Side-chain swaps in a minibinder for the flagellar protein FliT

The target was FliT from an unclassified Sporosarcina, possibly a single domain of it: MNLKDYKEADIEAVLELKRAALGYIEEIEKAIWTDDMPAATGSTLKLYESLQRVRVKKDIKRNERNMQLLIQELQSKGINIMAIKKADQRFRR

The starting design was a 76-residue minibinder: DDDDDDYREVFYALRRIIRYLRAKSRGEPPPEEDREFLSAATPEERRAAEQAGIYALKKYSTDQLDAMYRTLERSA

Predicted starting complex, target first:
């Protein structure tokens, strides 16, 4: 597991999601062996959902880092971000 | 510390100016809402938003910027 790809607060939840995904894989394997195709397809959906939630947490970390970098870069170039904030406040009020 | 709320408004404004700049670069009329945003801004506010939009478009792809906005909306 690459820890830098996740927020610290999300690491425990990612581990739980990965454990759940492995459990669904095991359920799918058992259902195939017993020809229980409704159980196999149901567990496949749950597996997909668990993996998608892991992907969302990776995306959140990457995008938040990019947002922080963009703000820092605008500030370092002397761009008046407070004026931009005021423009939005005026327009939405 | 509510720092993410302090920058939320900057990103909403960035989304508007980036849509405006992209429409103009394609020779298309910018969306009315984005034109109204810039018209309501003071000269300094407009200048700052345009500078920020130009920089963001040079630094990040459209997909990356859209992903930031989606992340912002999910945390709202």
């Amino acid at each position: 597991m690459n820890l830098k790809d996740y927020k610290e607060a999300d690491i425990e939840a990612v581990l739980e999601l990965k454990r759940a995904a492995l459990g669904y894989i095991e359920e799918i394997e058992k259902a195939i062996w017993t020809d229980d195709m409704p159980a196999a397809t149901g567990s496949t959906l749950k597996l997909y959902e668990s993996l998608q939630r892991v992907r969302v947490k990776k995306d959140i970390k990457r995008n938040e880092r990019n947002m922080q970098l963009l703000i820092q870069e605008l500030q370092s170039k002397g761009i008046n971000i407070m004026a931009i904030k005021k423009a939005d406040q005026r327009f939405r009020r | 510390d509510d720092d993410d709320d302090d920058y939320r408004e900057v990103f909403y404004a960035l989304r508007r100016i980036i849509r405006y700049l992209r429409a103009k670069s394609r020779g298309e009329p910018p969306p009315e809402e984005d034109r109204e945003f810039l018209s309501a801004a003071t000269p300094e506010e407009r200048r700052a938003a345009e500078q920020a939009g130009i920089y963001a478009l040079k630094k990040y792809s459209t997909d990356q910027l859209d992903a930031m906005y989606r992340t912002l909306e999910r945390s709202a």

The site lay mainly along a helical stretch of the target from I60 to R92, interrupted by a loop at I79 and N80. It offered hydrophobic side chains such as M67, L70, I71, L74, I84 and F91, interspersed with charged ones such as E73, K85, D88 and R90. The binder's first and third helices covered the middle of this stretch, while its second helix reached the target's F91 and its fourth reached N63 and M67.

Every structure and every change in binding described here came from computation, and none was checked by measurement. Each candidate was made from the running best, initially the starting design, and compared with it. All swaps were in the binder.

Candidate 1. F11M changed a residue in the first helix whose aromatic ring had rested against the target's M67, L70 and I71. Set against the running best, the variant came out ahead in predicted affinity. Methionine kept the same partners, and the binder's A13 gained contact with the target's I84, although its V10 lost that contact. A flexible hydrophobic chain may have fitted this patch more easily than a rigid ring. F11M was carried forward.

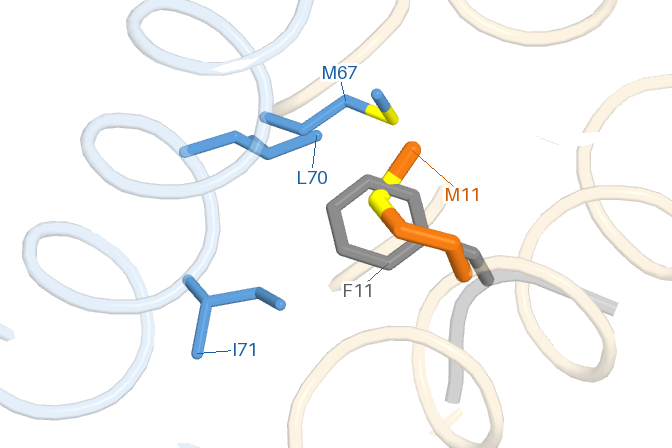
F11M is shown with the target's M67, L70 and I71, with the old side chain in gray, the new one in orange and target residues in blue. Each close-up shows one of several predicted models, with close polar atoms joined by dashes; the discussion ignores those that don't recur across predictions.

Candidate 2. L14S + E45H + A48I altered the first and third helices. L14 had grazed the target's L70, L74 and I84, E45 had lain against A83 and A87 and formed a salt bridge with R90, and A48 had touched N80 and I84. With these swaps, the binder was predicted to hold the target far less firmly. Serine only brushed I84, histidine retained just A83, and isoleucine kept alanine's partners. Lost hydrophobic cover, the missing salt bridge and crowding at position 48 were all plausible causes, but they could not be separated. The set was dropped.

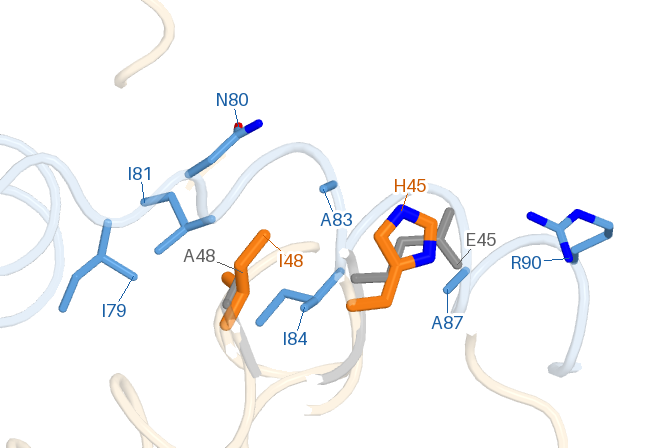
A48I and E45H are shown with the target's I79, N80, I81, A83, I84, A87 and R90.

Candidate 3. Y7Q replaced a first-helix tyrosine that, in the running best, leaned on the target's M67. The modelled complex was about as stable as before. Glutamine settled against I71 instead, which suggested that the position needed neither an aromatic ring nor one particular partner. The running best kept its tyrosine.

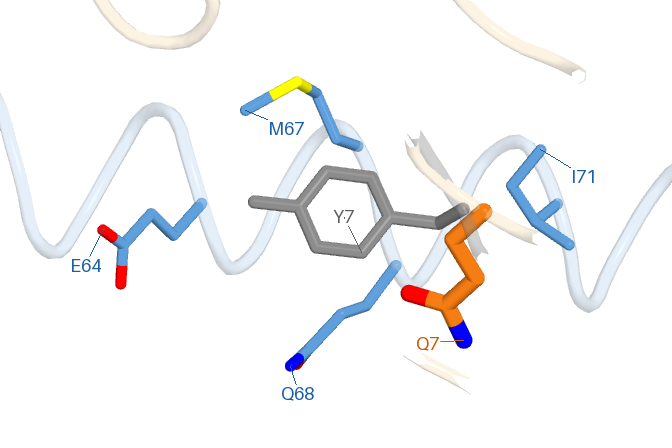
Y7Q is shown with the target's E64, M67, Q68 and I71.

Candidate 4. E45Y changed only the third-helix glutamate that touched the target's A83 and A87 and paired with R90. Where this swap was made, predicted affinity slipped. Tyrosine lay against I84 and A87 with no salt bridge, and the binder's R16, E33 and E36 all lost contact with the target's F91. The bulky ring may have nudged the binder away from that end of the site, and the lost charge may have added to the cost. The swap was not kept.

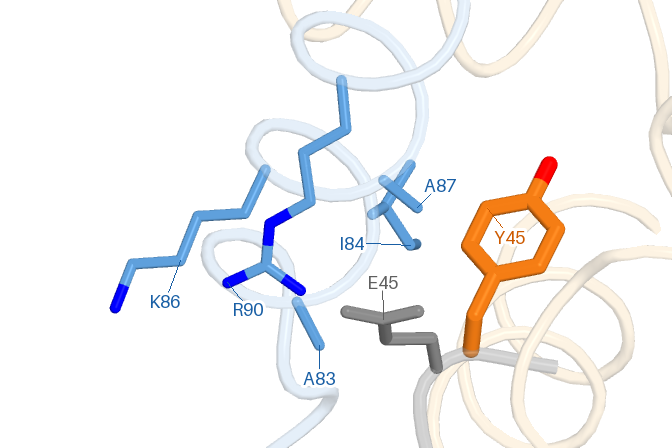
E45Y is shown with the target's A83, I84, K86, A87 and R90.

Candidate 5. M11D put an aspartate in place of the methionine that sat against the target's M67, L70 and I71. The variant's computed affinity came out behind that of the running best. Aspartate reached only M67, and the binder's A13 came away from I84 and D88. A short, charged side chain probably left the hydrophobic patch poorly covered while giving up favorable contact with water. Phenylalanine and methionine had both spanned the patch, and M11 stayed.

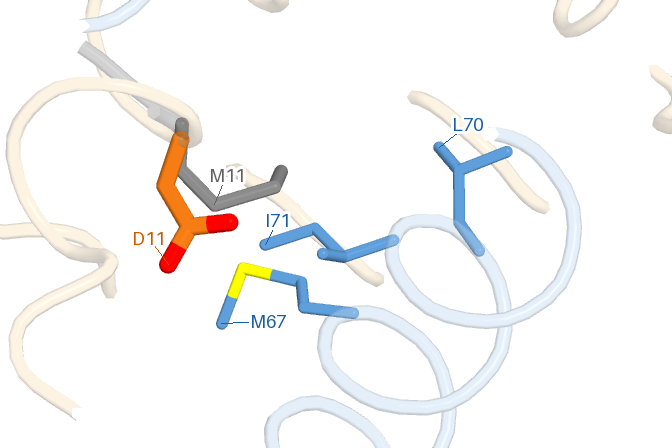
M11D is shown with the target's M67, L70 and I71.

Candidate 6. R16K exchanged one basic residue for another in the first helix. Arginine had formed a salt bridge with the target's D88 and touched F91, while sitting near the like charge of R92. With R16K, the binder was expected to hold the target about as firmly. Lysine preserved both the salt bridge and the F91 contact and was no longer close to R92. A positive charge on a long stalk seemed to be enough here. R16 remained in the running best.

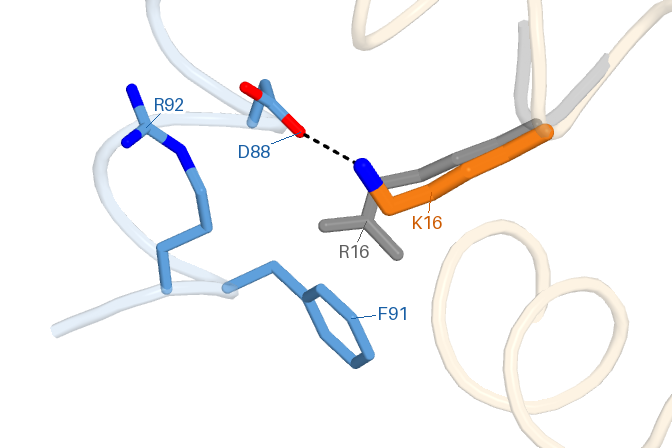
R16K is shown with the target's D88, F91 and R92.

Candidate 7. Y55V shortened a third-helix residue that had nestled among the target's L70, E73, L74 and K77 and made a hydrogen bond to E73. The complex was predicted to be far less stable. The variant could not be placed reliably on the target, so its contacts were unknown. Valine has neither tyrosine's reach nor its hydroxyl, and so probably could not replace the broad packing or the hydrogen bond. Y55 was retained.

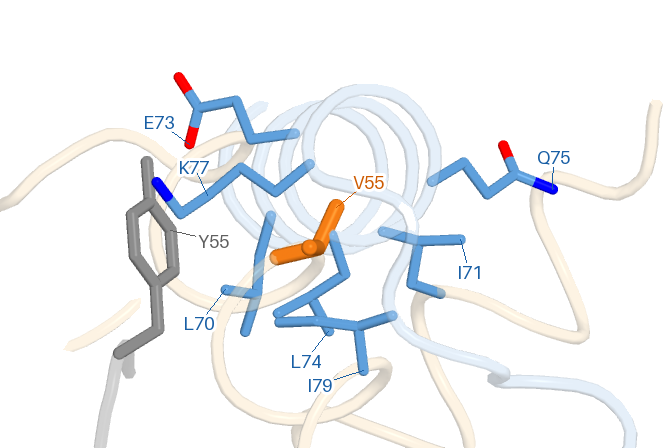
Y55V is laid onto the earlier design's pose, with the target's L70, I71, E73, L74, Q75, K77 and I79.

Candidate 8. T71L altered the fourth helix, where threonine had touched the target's I60, N63 and M67 and hydrogen-bonded to N63. With leucine there, modelled affinity fell. The larger side chain kept those neighbors and added E64, but the hydrogen bond disappeared, as did another between the backbone of the binder's A67 and the target's N63. The extra hydrophobic contact apparently did not make up for leaving the asparagine without these polar partners. T71 stayed.

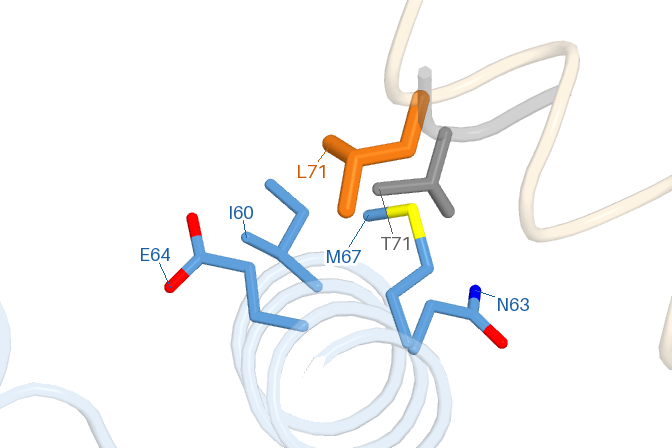
T71L is shown with the target's I60, N63, E64 and M67.

Candidate 9. V10L enlarged a first-helix residue that lay against the target's I71, I81 and K85. Set against the running best, predicted affinity came out roughly even. Leucine met exactly the same residues, so the spot appeared to have room for a somewhat larger hydrophobic side chain without rewarding it. The swap was not carried forward.

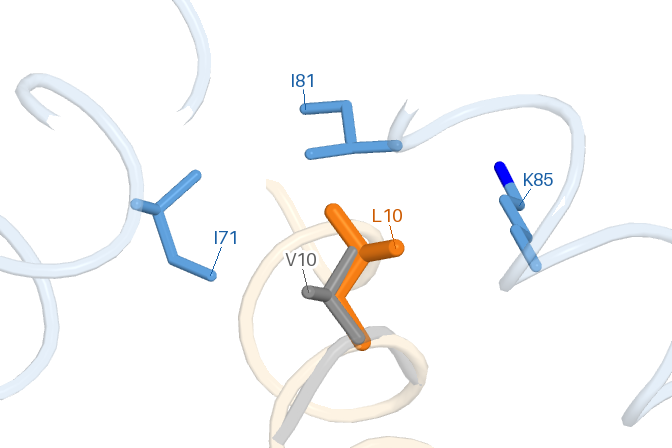
V10L is shown with the target's I71, I81 and K85.

Candidate 10. L72E introduced a charge into the fourth helix, at a leucine that had rested on the target's M67. With L72E, the modelled binder held the target less firmly. Glutamate left M67 and only skimmed I60, and farther away the binder's A13 and F37 lost contact with the target's D88. As at position 11, an acid was probably a poor substitute for a hydrophobic side chain beside M67. Leucine was kept.

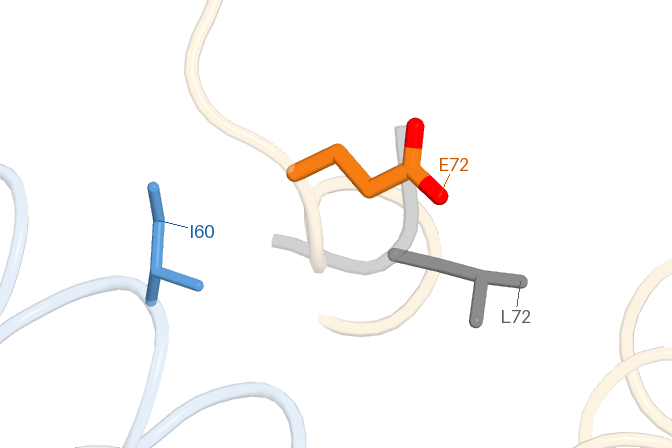
L72E is shown near the target's I60, with the old binder laid onto the new pose.

Candidate 11. A13G removed a methyl group in the first helix that had touched the target's I84 and D88. The computed stability of the complex was essentially unchanged. Glycine made only faint contact with the same residues, so the methyl group seemed to contribute little. Even glycine's usual tendency to weaken a helix brought no evident penalty. The running best retained A13.

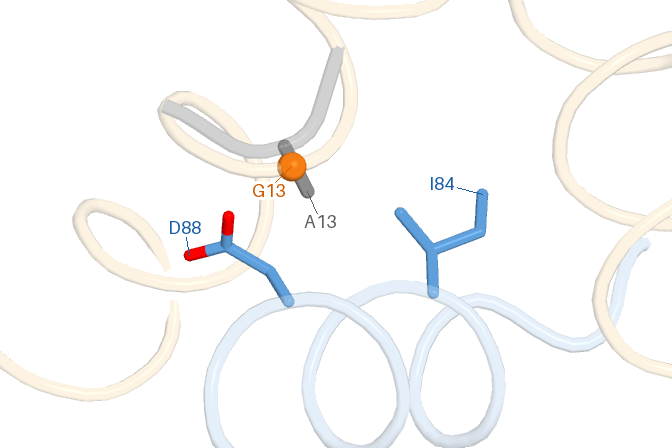
A13G is shown with the target's I84 and D88.

Candidate 12. K59D reversed the charge of a third-helix lysine that had lain along the target's E73 and formed a salt bridge with it. Predicted affinity dropped steeply. No trustworthy arrangement of the complex emerged, so the explanation rested on the earlier structure. There, aspartate would have removed the attraction and set one negative charge near another, close to where the binder's Y55 also engaged E73. K59 was kept.

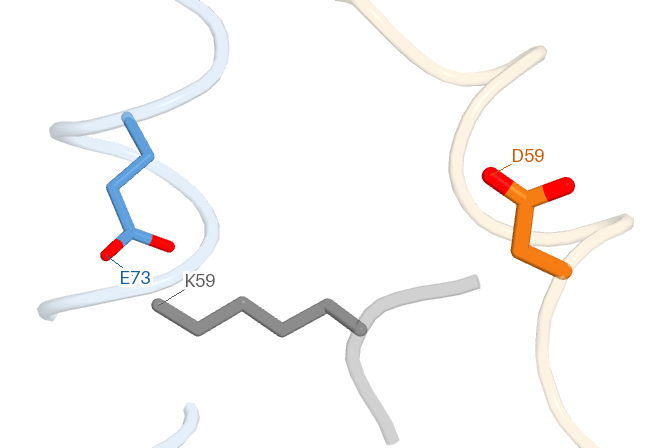
K59D is laid onto the earlier design's pose, with the target's E73.

Candidate 13. T42F placed an aromatic ring in the loop before the third helix, where threonine had only brushed the target's R90. The variant came out far behind the running best in predicted affinity. Its position on the target was uncertain, and the slight original contact did not explain so large a loss. A threonine just ahead of a helix often caps it by hydrogen-bonding to the backbone, so the swap may have disturbed the binder's own shape. It was discarded.

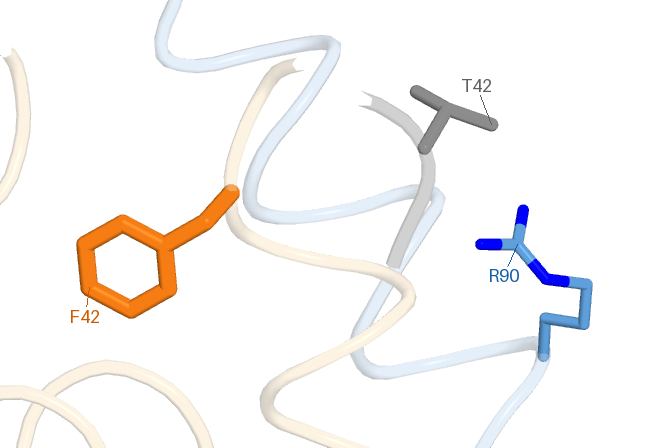
T42F is laid onto the earlier design's pose, with the target's R90.

Candidate 14. D3L + A41L + E45D changed two loop residues and one in the third helix. D3, near the binder's N-terminus, had made no lasting contact, A41 had grazed the target's R90, and E45 had touched A83 and A87 and paired with R90. With these swaps, the binder was predicted to hold the target more firmly. L3 lay against the target's M67 and Q68, while the binder's D1 hydrogen-bonded to the backbone of the target's E8 and its D2 formed a salt bridge with K7. L41 only skimmed A87, and D45 only skimmed A83 and I84. The newly engaged N-terminus was a plausible source of the gain, though no swap could be credited alone. The R90 salt bridge was gone, so it was evidently dispensable in this combination. All three swaps were carried forward.

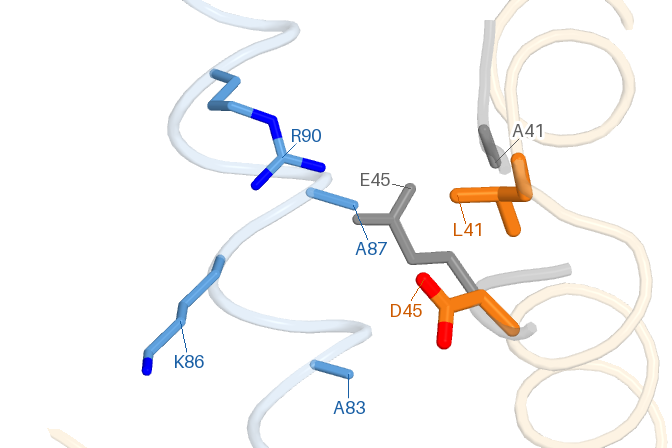
E45D and A41L are shown with the target's A83, K86, A87 and R90.

Candidate 15. E36Q neutralized a second-helix glutamate that rested against the target's F91. The complex was expected to be about as stable as before. Glutamine, which has nearly the same shape, kept the contact, suggesting that it depended on the body of the side chain rather than its charge. The running best was left unchanged.

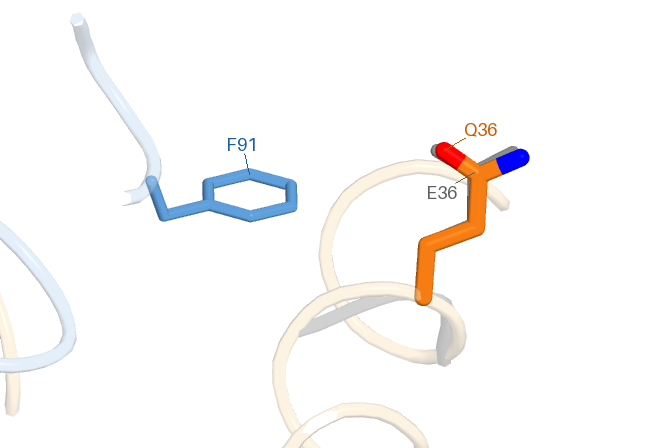
E36Q is shown with the target's F91.

Candidate 16. A13N + D45M + Y60Q altered three separate parts of the binder. A13 had touched the target's I84 and D88, and D45 had brushed A83 and I84. Y60, in the loop after the third helix, had lain against N66 and L70 and hydrogen-bonded to the backbone of N66. Modelled affinity fell sharply. N13 made hydrogen bonds to the backbone of I84 and K85, and M45 reached A83, K86 and A87, but Q60 kept only a glancing contact with L70. The binder's E33 also came away from the target's F91. Losing the tyrosine may have outweighed the new contacts, or the larger residues at 13 and 45 may have fitted badly. The causes could not be told apart, and the set was dropped.

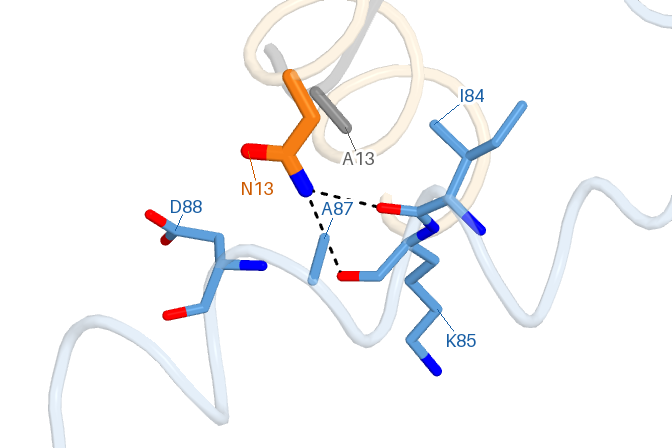
A13N is shown with the target's I84, K85, A87 and D88.

Candidate 17. D1E + E9Q + R74N changed the N-terminus and the first and fourth helices. D1 had touched the target's K7 and E8, with a hydrogen bond to the backbone of E8. E9 had lain against K85 and paired with R92, close to the like charge of D88, and R74 had touched I60. Predicted affinity came out about level with the running best. E1 only grazed K7 and E64, Q9 stayed on K85 and hydrogen-bonded to R92, and N74 had no persistent partner. Either the lost contacts mattered little or relief from repulsion by D88 offset them. The swaps were not kept.

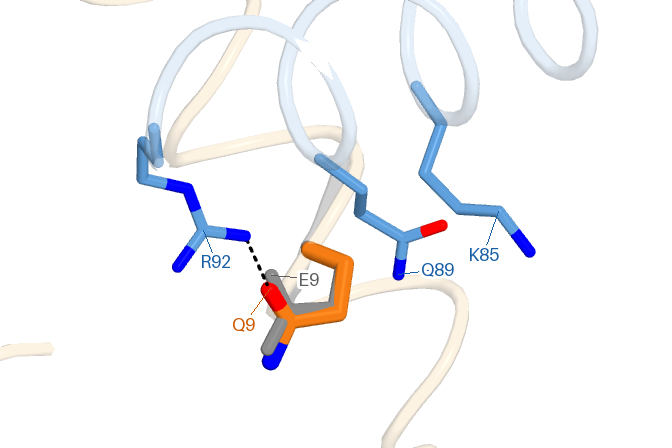
E9Q is shown with the target's K85, Q89 and R92.

The overall best was candidate 14, which carried D3L + F11M + A41L + E45D and was predicted to bind far better than the starting design, with a confidently modelled interface. Its sequence was: DDLDDDYREVMYALRRIIRYLRAKSRGEPPPEEDREFLSALTPEDRRAAEQAGIYALKKYSTDQLDAMYRTLERSA

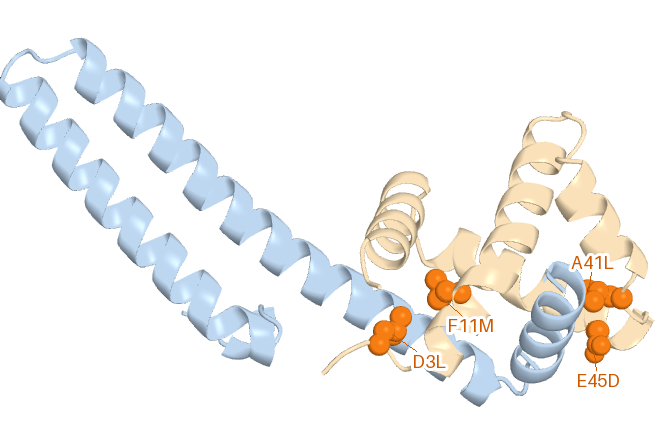
The whole final complex is shown with the target in pale blue, the binder in pale orange and the side chains that differ from the start as orange spheres.

Taken together, the predictions favored hydrophobic cover over the target's M67, L70 and I71. Methionine suited binder position 11 better than phenylalanine, leucine suited position 72, and an acid at either was unfavorable. Around the target's E73, they favored a large, hydrogen-bonding aromatic at 55 and a positive charge at 59, where shrinking the first or reversing the second was very costly. The target's N63 appeared to want a small polar partner such as T71.

With less certainty, because these positions changed only in groups, the predictions supported leucine at 3 and keeping L14 and Y60. They favored a modestly sized acid at 45, where every candidate with a bulkier, uncharged residue fared worse, and they argued against a large ring in place of T42. Positions 7, 10, 13, 16 and 36 each tolerated a single swap without gain, and looked like the safest places to vary a binder for this target.